# Substitutions in a minibinder against a Chlorophyta glutathione transferase

Target, glutathione transferase (possibly one domain of it): MAPKIVYFPVRGRAEVMKLAIAYGGEDFELELVNYEDMKKDTDAYKFGQCPRLIDGDVDMVQSNAICRYLARKYGLYGKSDAETNAVDEILEGVESLRTKYLTLVYQDKLADEPKAAYWKTHCDPESAAARNGGAHLAYLSRLLKRNSAGGGKALVGSDVTMADLQVFDIVDLHARIFGDELKAAYPDLIAFHEHIAGLPGIKEYLASPKRVAAVNGNNLG

Starting minibinder, 63 residues: MEKKKFTEKELFGIIMDIAQEMNYDFDKEKLKELKKLAEKASENDLLISYIEIFDIVKKIFNS

Structure prediction before any mutation:
């Protein structure tokens, strides 16, 4: 039985788990969430939200918990405790940036002033010195470069992990809204993104009509 | 802004995504109103953009 994702008709927080399933060589089913179920079925929707993954006996919510489950299922969670810890660090680092991205898209409607401030604070490599914790893309670039075993193609160790799929998605989201400015500032992250996009399973999924067209519910980003 | 036809299920799914990401309280009366609008839009083959849906949802939840 293929894994089933219950979610909204957007990429949103379900995109990385789809990338993981595709890389794992499986197909997935997408089901539009039933509102009554999401609000009333507290056994299924423990935190009142989707995405929800159903995969055989596994039935769980919380997108990052689901991604960790899939990382275990497909062997994308590192080959040592040290590598597993690094995967978890990167997942949390990406989540920190994702919440800021979602605020820019939904709350700020991707308006010019908030978008420029977002770049300066969270993306601009020169802002890292002014706010060491604020240049999130610079942190990811630094980690990619420092992982000599990965050769610019993996965040952790020499093999694909869930960290790579998470970083691929967050870079993809930022490339869509910043374009050439991102490419100029982070040619390494763009090259990494192209490498992940070309992987078997992922390449086919990215080209598939199965990939939901709307990234966000307001179609910004 | 690209306008297209949505099924009622797609419209309400988009509405729920917006409410979730905006951290709106899922007020029963406002959601009933939005569900009726989604049904009507689908039945009438309304051409609407994602931005227009978003603005309607914001307006209803902020009313």
């Amino acid at each position: 039985m293929a894994p089933k994702i219950v979610y909204f008709p957007v990429r949103g927080r379900a995109e990385v788990m789809k990338l993981a399933i595709a890389y794992g060589g499986e197909d997935f089913e997408l089901e539009l969430v039933n509102y009554e179920d999401m609000k009333k079925d507290t056994d299924a929707y423990k935190f009142g939200q989707c995405p929800r993954l159903i995969d055989g006996d596994v039935d769980m919510v919380q997108s990052n918990a689901i991604c960790r489950y899939l990382a275990r299922k497909y062997g994308l969670y590192g080959k040592s405790d040290a590598e597993t810890n690094a995967v978890d660090e990167i997942l949390e680092g990406v989540e920190s940036l994702r919440t800021k991205y979602l605020t820019l898209v939904y709350q700020d409607k991707l308006a010019d002033e908030p978008k420029a401030a977002y770049w300066k604070t969270h993306c601009d490599p020169e802002s890292a010195a002014a706010r060491n914790g604020g240049a999130h893309l610079a942190y990811l670039s630094r980690l990619l470069k420092r992982n000599s075993a990965g050769g610019g193609k993996a965040l952790v160790g020499s093999d694909v992990t869930m960290a790579d799929l998470q970083v691929f998605d967050i870079v993809d989201l930022h490339a869509r809204i910043f374009g050439d400015e991102l490419k100029a500032a982070y040619p390494d992250l763009i090259a990494f993104h192209e490498h992940i996009a070309g992987l078997p399973g992922i390449k086919e999924y990215l080209a598939s009509p199965k990939r939901v067209a709307a990234v966000n519910g307001n179609n910004l980003g | 802004m690209e306008k297209k036809k949505f099924t009622e299920k797609e419209l309400f799914g988009i509405i729920m995504d917006i409410a979730q990401e905006m951290n709106y309280d899922f007020d029963k009366e406002k959601l009933k109103e939005l569900k009726k609008l989604a049904e009507k839009a689908s039945e009438n083959d309304l051409l609407i953009s994602y931005i227009e849906i978003f603005d309607i949802v914001k307006k209803i939840f902020n009313s």

The target site includes aromatic F8, Y35 and Y106, polar Q49 and Q107, basic K39 and K109, and loop residues G217 to L220. All structures and effects on binding described here are computed predictions, not measurements. The starting design has no reliably modelled binding position. Each mutant derives from the running best and is compared with it. Residues belong to the binder unless assigned to the target.

## M to L at position 16, D to N at position 17

M16 and D17 lie in helix 1, with no assignable contacts. The mutant is a better predicted binder and becomes the running best. L16 rests against target F8 and Y35, while N17 meets target F8 and hydrogen-bonds to target Y106. Removing a charge beside aromatic rings may help, although neither substitution is tested alone.

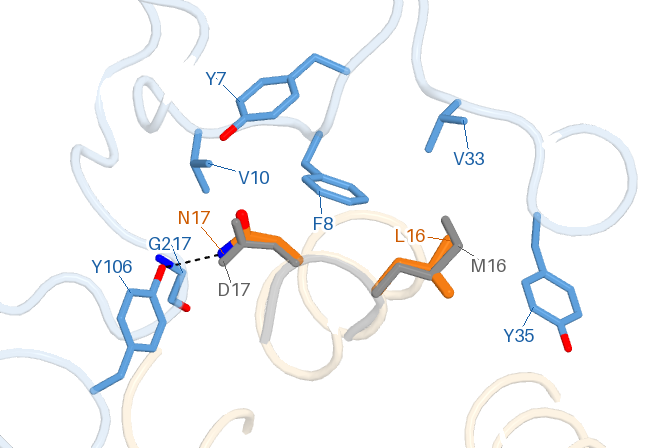
M to L at position 16 and D to N at 17, with old side chains gray, new ones orange, and target residues, including F8, Y35 and Y106, blue. These views use one predicted model apiece and draw its polar contacts as dashes; some don't hold up in repeat predictions, and the text doesn't count them.

## I to V at position 18, F to Y at position 26

I18 in helix 1 touches target G217, and loop residue F26 touches target Y35 and M38. This pair ranks worse and is dropped. V18 and Y26 only graze those partners, with Y26 also brushing target G48. The shorter valine and the added hydroxyl may each loosen packing.

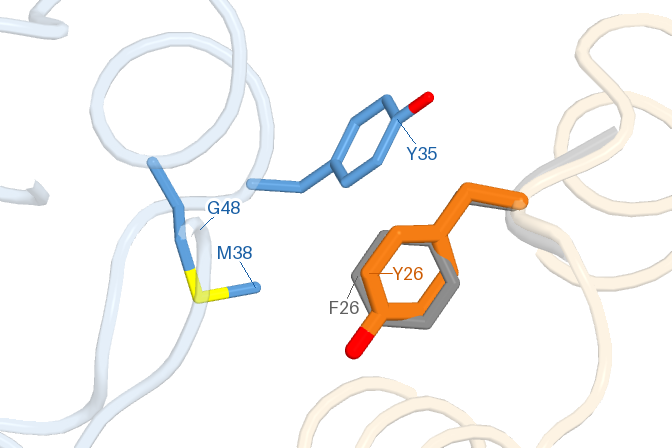
F to Y at position 26, with target Y35, M38 and G48.

## L to N at position 16, N to I at 17, E to I at 21, F to L at 54

L16, N17 and E21 together cover target F8, Y35 and Y106, while F54 in helix 3 meets target Y106, K109 and N218. The combination is predicted to be severely damaging and is discarded. No dependable pose remains, plausibly because several contacts with aromatic residues change at once.

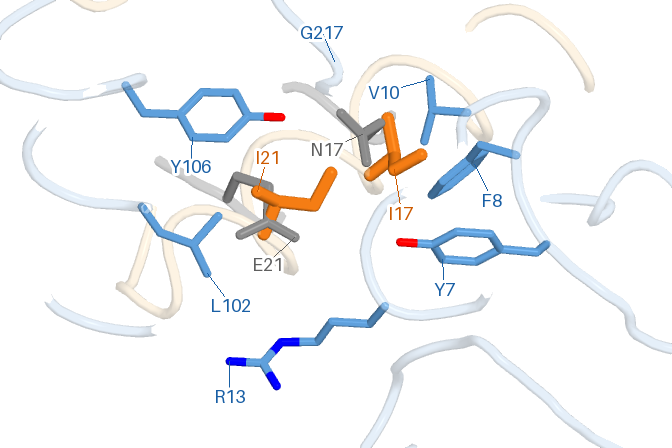
N to I at position 17 and E to I at 21, with target F8 and Y106.

## I to H at position 18, Q to V at position 20

I18 lies against target G217. Nearby Q20 contacts target F8 and Q49 and hydrogen-bonds to the target C50 backbone. The mutant ranks far worse and is not kept. Its placement is uncertain. Valine cannot reproduce glutamine's side-chain hydrogen bond, and histidine may also fit poorly.

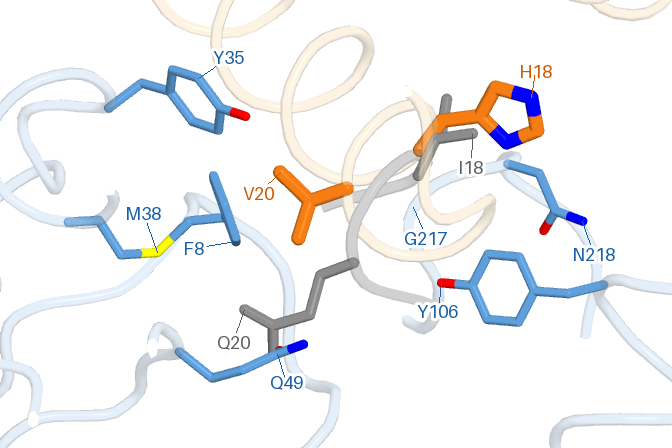
I to H at position 18 and Q to V at 20, with target F8, Q49 and G217.

## E to L at position 10, Q to S at position 20

E10 in helix 1 brushes target P9 and L32, while Q20 reaches target F8, Q49 and C50. The result is a much poorer predicted binder, which is set aside. It has no trustworthy pose. Serine may be too short to replace glutamine, though L10 could contribute.

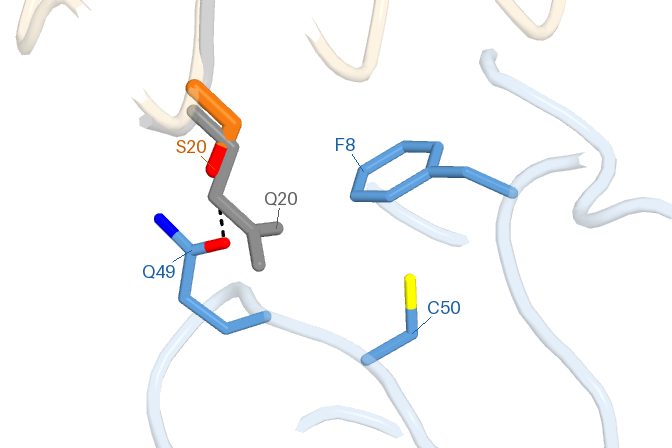
Q to S at position 20, with target F8, Q49 and C50.

## I to L at position 51, K to R at position 58

In helix 3, I51 contacts target L220 and K58 grazes target K109. The mutant ranks better, and both substitutions are carried forward. L51 keeps the same partner, while R58 places positive charge near the positive target K109. Leucine may fit more comfortably, but the contacts do not explain the gain.

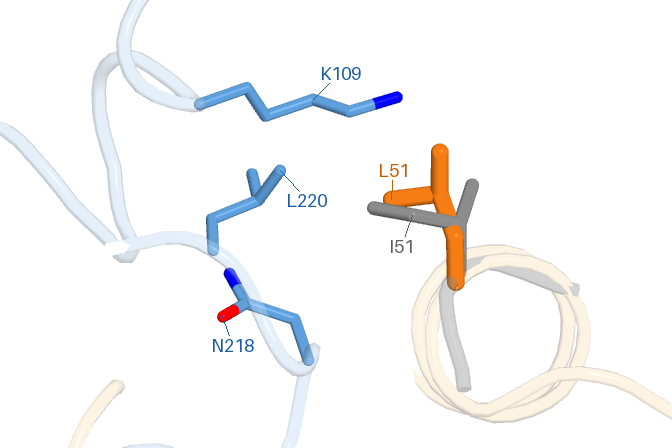
I to L at position 51, with target K109, N218 and L220.

## G to L at position 13, N to H at 17, E to K at 29, K to E at 35

G13 in helix 1 skims target F8 and P9. N17 now touches target F8 and V10 and hydrogen-bonds to target Y106 and the target G217 backbone. E29 and K35 in helix 2 lack steady contacts. This set ranks far worse and is dropped. The binder cannot be placed reliably, perhaps because larger residues at 13 and 17 crowd target F8.

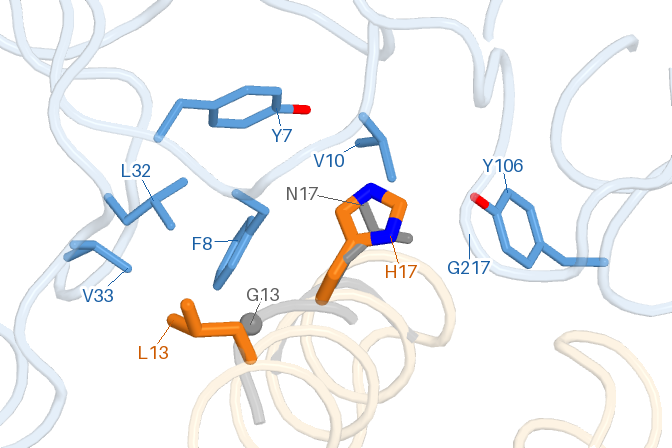
G to L at position 13 and N to H at 17, with target F8, V10 and Y106.

## K to L at position 9, M to I at position 22

In helix 1, K9 lies against target L32 and M22 against target Y106 and Q107. Predicted to be strongly damaging, these substitutions are not retained. New contacts cannot be assigned. Branched isoleucine may lack methionine's flexible reach, but its effect is inseparable from that of L9.

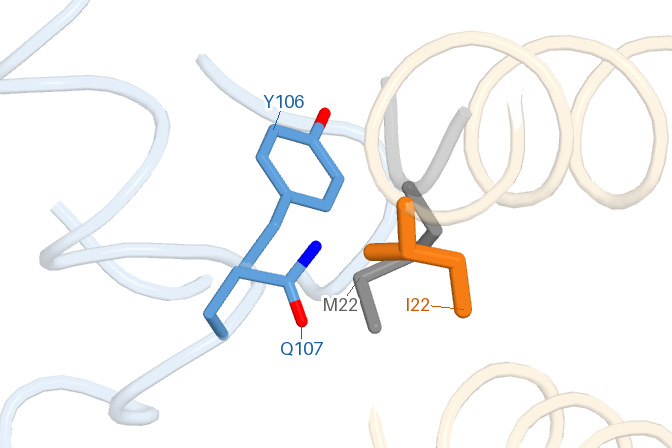
M to I at position 22, with target Y106 and Q107.

## Y to H at position 50

Y50 in helix 3 touches target A214, N218 and N219. The substitution is predicted to be advantageous and joins the running best. H50 keeps these partners and adds target G217, while E21 gains a backbone hydrogen bond to target Q107. The smaller polar ring probably lets the binder settle closer to this loop.

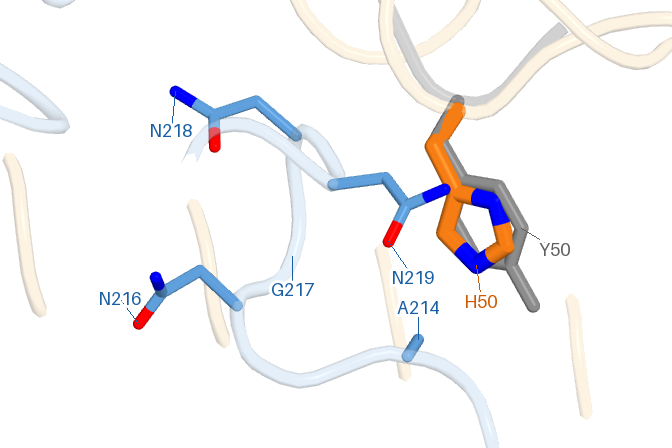
Y to H at position 50, with target A214, G217, N218 and N219.

## L to A at position 11, L to I at 31 and 37, S to A at 42

Of these residues, only L31 in helix 2 steadily touches the target, at its Y35. The mutant is a better predicted binder, and all four substitutions are kept. I31 preserves that contact, while A11 in helix 1 and I37 and A42 in helix 2 remain unengaged. The contacts offer no explanation.

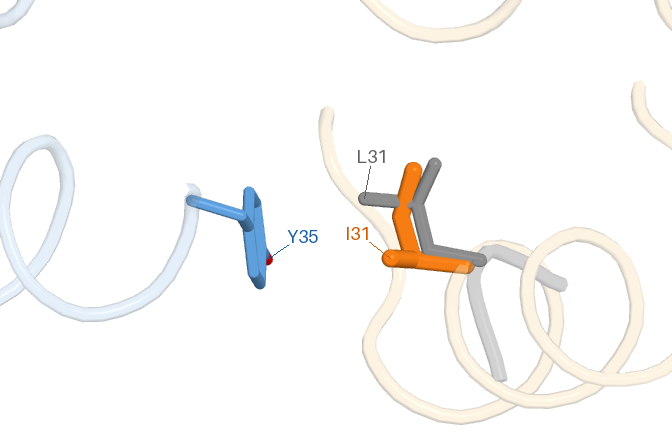
L to I at position 31, with target Y35.

## E to I at position 10, Q to S at 20, M to R at 22, F to I at 26

E10 grazes target P9 and L32, Q20 meets target F8 and Q49, M22 meets target Y106 and Q107, and F26 meets target Y35. The mutant ranks far worse and is discarded. No credible pose emerges. Shortening Q20 is again a possible cause, as is charging position 22.

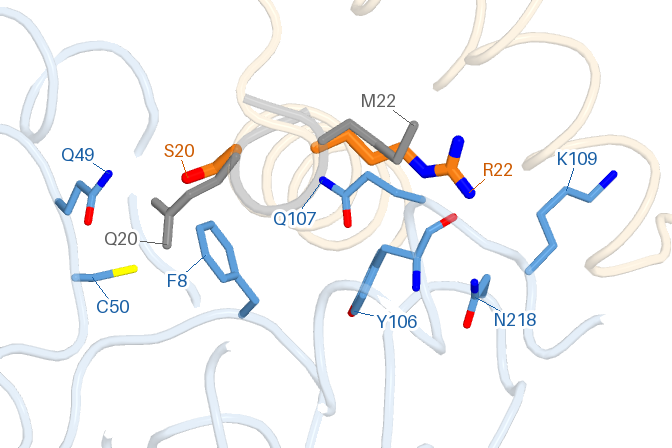
Q to S at position 20 and M to R at 22, overlaid on the earlier pose, with target F8, Q49, Y106 and Q107.

## Q to E at position 20

Q20 sits against target F8 and Q49. Exchanging its amide for a carboxylate gives a much poorer predicted binder, so glutamine stays. The mutant loses any well-defined placement. Since size hardly changes, the likely cause is the negative charge or the loss of a hydrogen-bond donor.

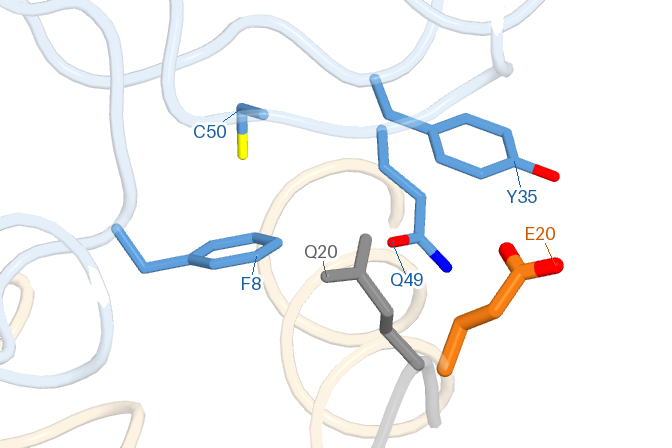
Q to E at position 20, with target F8, Q49 and C50.

## F to V at position 12, N to V at position 17

F12 in helix 1 touches target Y35, and N17 hydrogen-bonds to target Y106 and G217. The pair ranks worse and is not adopted. V12 has no steady contact, and V17 keeps the packing against target F8 and V10 but neither hydrogen bond. These losses apparently outweigh a contact gained between K9 and target L32.

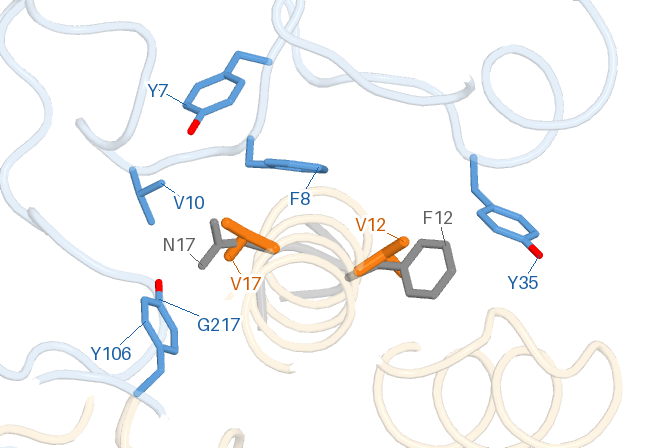
F to V at position 12 and N to V at 17, with target F8, Y35 and Y106.

## L to D at position 51

L51 rests on target L220. Aspartate here is predicted to be highly damaging, and leucine is retained. D51 leaves that partner and only brushes target N218, suggesting that a short, charged side chain cannot replace the hydrophobic contact.

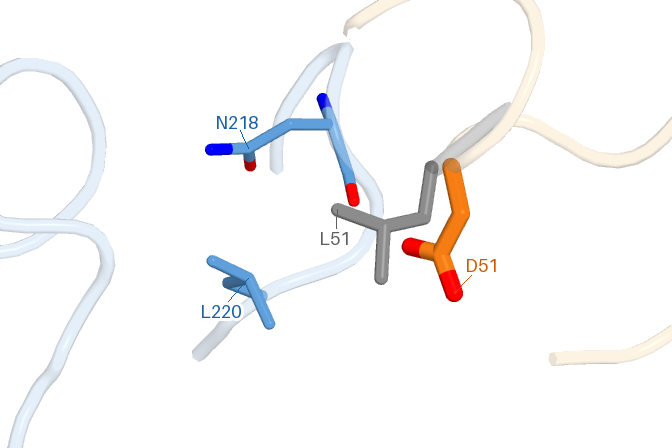
L to D at position 51, with target N218 and L220.

## K to D at position 28, E to K at position 29

Neither K28 nor E29, both in helix 2, consistently touches the target. The substitutions are predicted to be tolerated, ranking about the same, and the running best is unchanged. D28 hydrogen-bonds to target Y35 and forms a salt bridge against target K39, while K29 stays unengaged. The cost of displacing water may offset the new polar contacts.

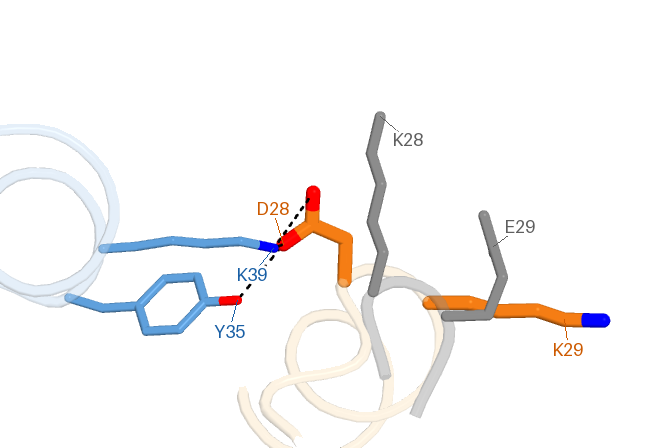
K to D at position 28 and E to K at 29, with target Y35 and K39.

## E to D at position 21, F to Y at 26, D to E at 55, R to Q at 58

E21 contacts target Y106 and Q107, and F26 contacts target Y35. D55 forms a salt bridge with target K109, with R58 nearby. The mutant ranks far worse and is dropped. Its pose is unresolved. Altered side-chain reach may disturb several contacts together, even where charge is preserved.

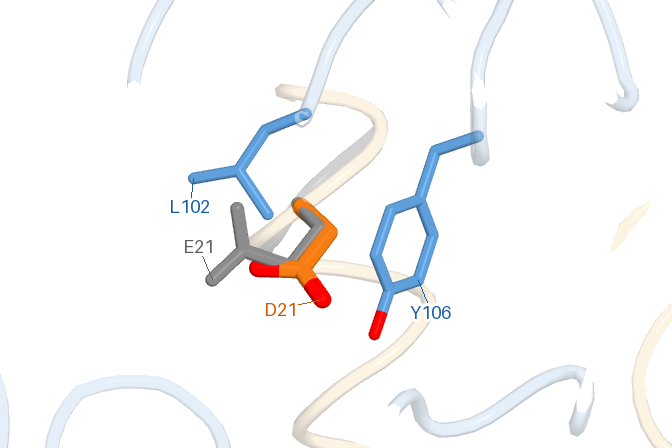
E to D at position 21, overlaid on the earlier pose, with target L102 and Y106.

## The resulting design

The overall best sequence: MEKKKFTEKEAFGIILNIAQEMNYDFDKEKIKELKKIAEKAAENDLLISHLEIFDIVRKIFNS

It carries the new residues A11, L16, N17, I31, I37, A42, H50, L51 and R58, ranks far better than the start, and has a confidently predicted interface.

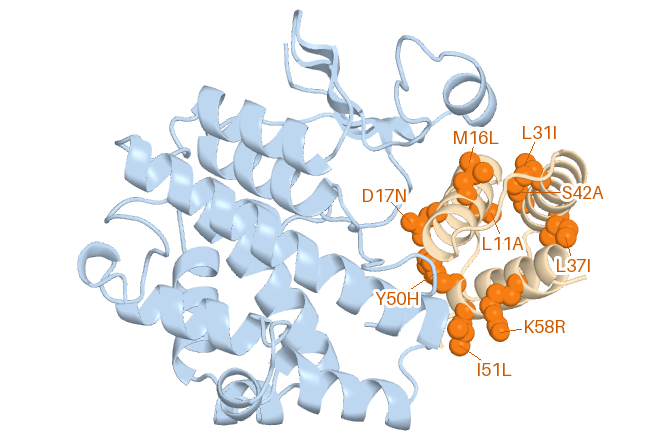
The whole complex, with the target pale blue, the binder pale orange, and side chains that differ from the start as orange spheres.

## What the predictions favor

The predictions favor hydrophobic F12, L16, F26 and I31 around target Y35, and neutral amides at positions 17 and 20 beside target F8, with N17 supplying hydrogen bonds. Helix 1 also sets aliphatic I14 and I18 against target G217, and the long E21 and M22 against target Y106 and Q107. In helix 3, histidine is preferred to tyrosine at 50 and a hydrophobic residue suits 51, while aromatic F54 and acidic D55 engage target K109.

The clearest features to avoid are acidic residues at positions 20 and 51, each tested alone. Shortening Q20, enlarging G13, or replacing N17, I18, E21, M22 or F26 is disfavored only in combination with other substitutions. An added salt bridge does not by itself ensure a better predicted binder.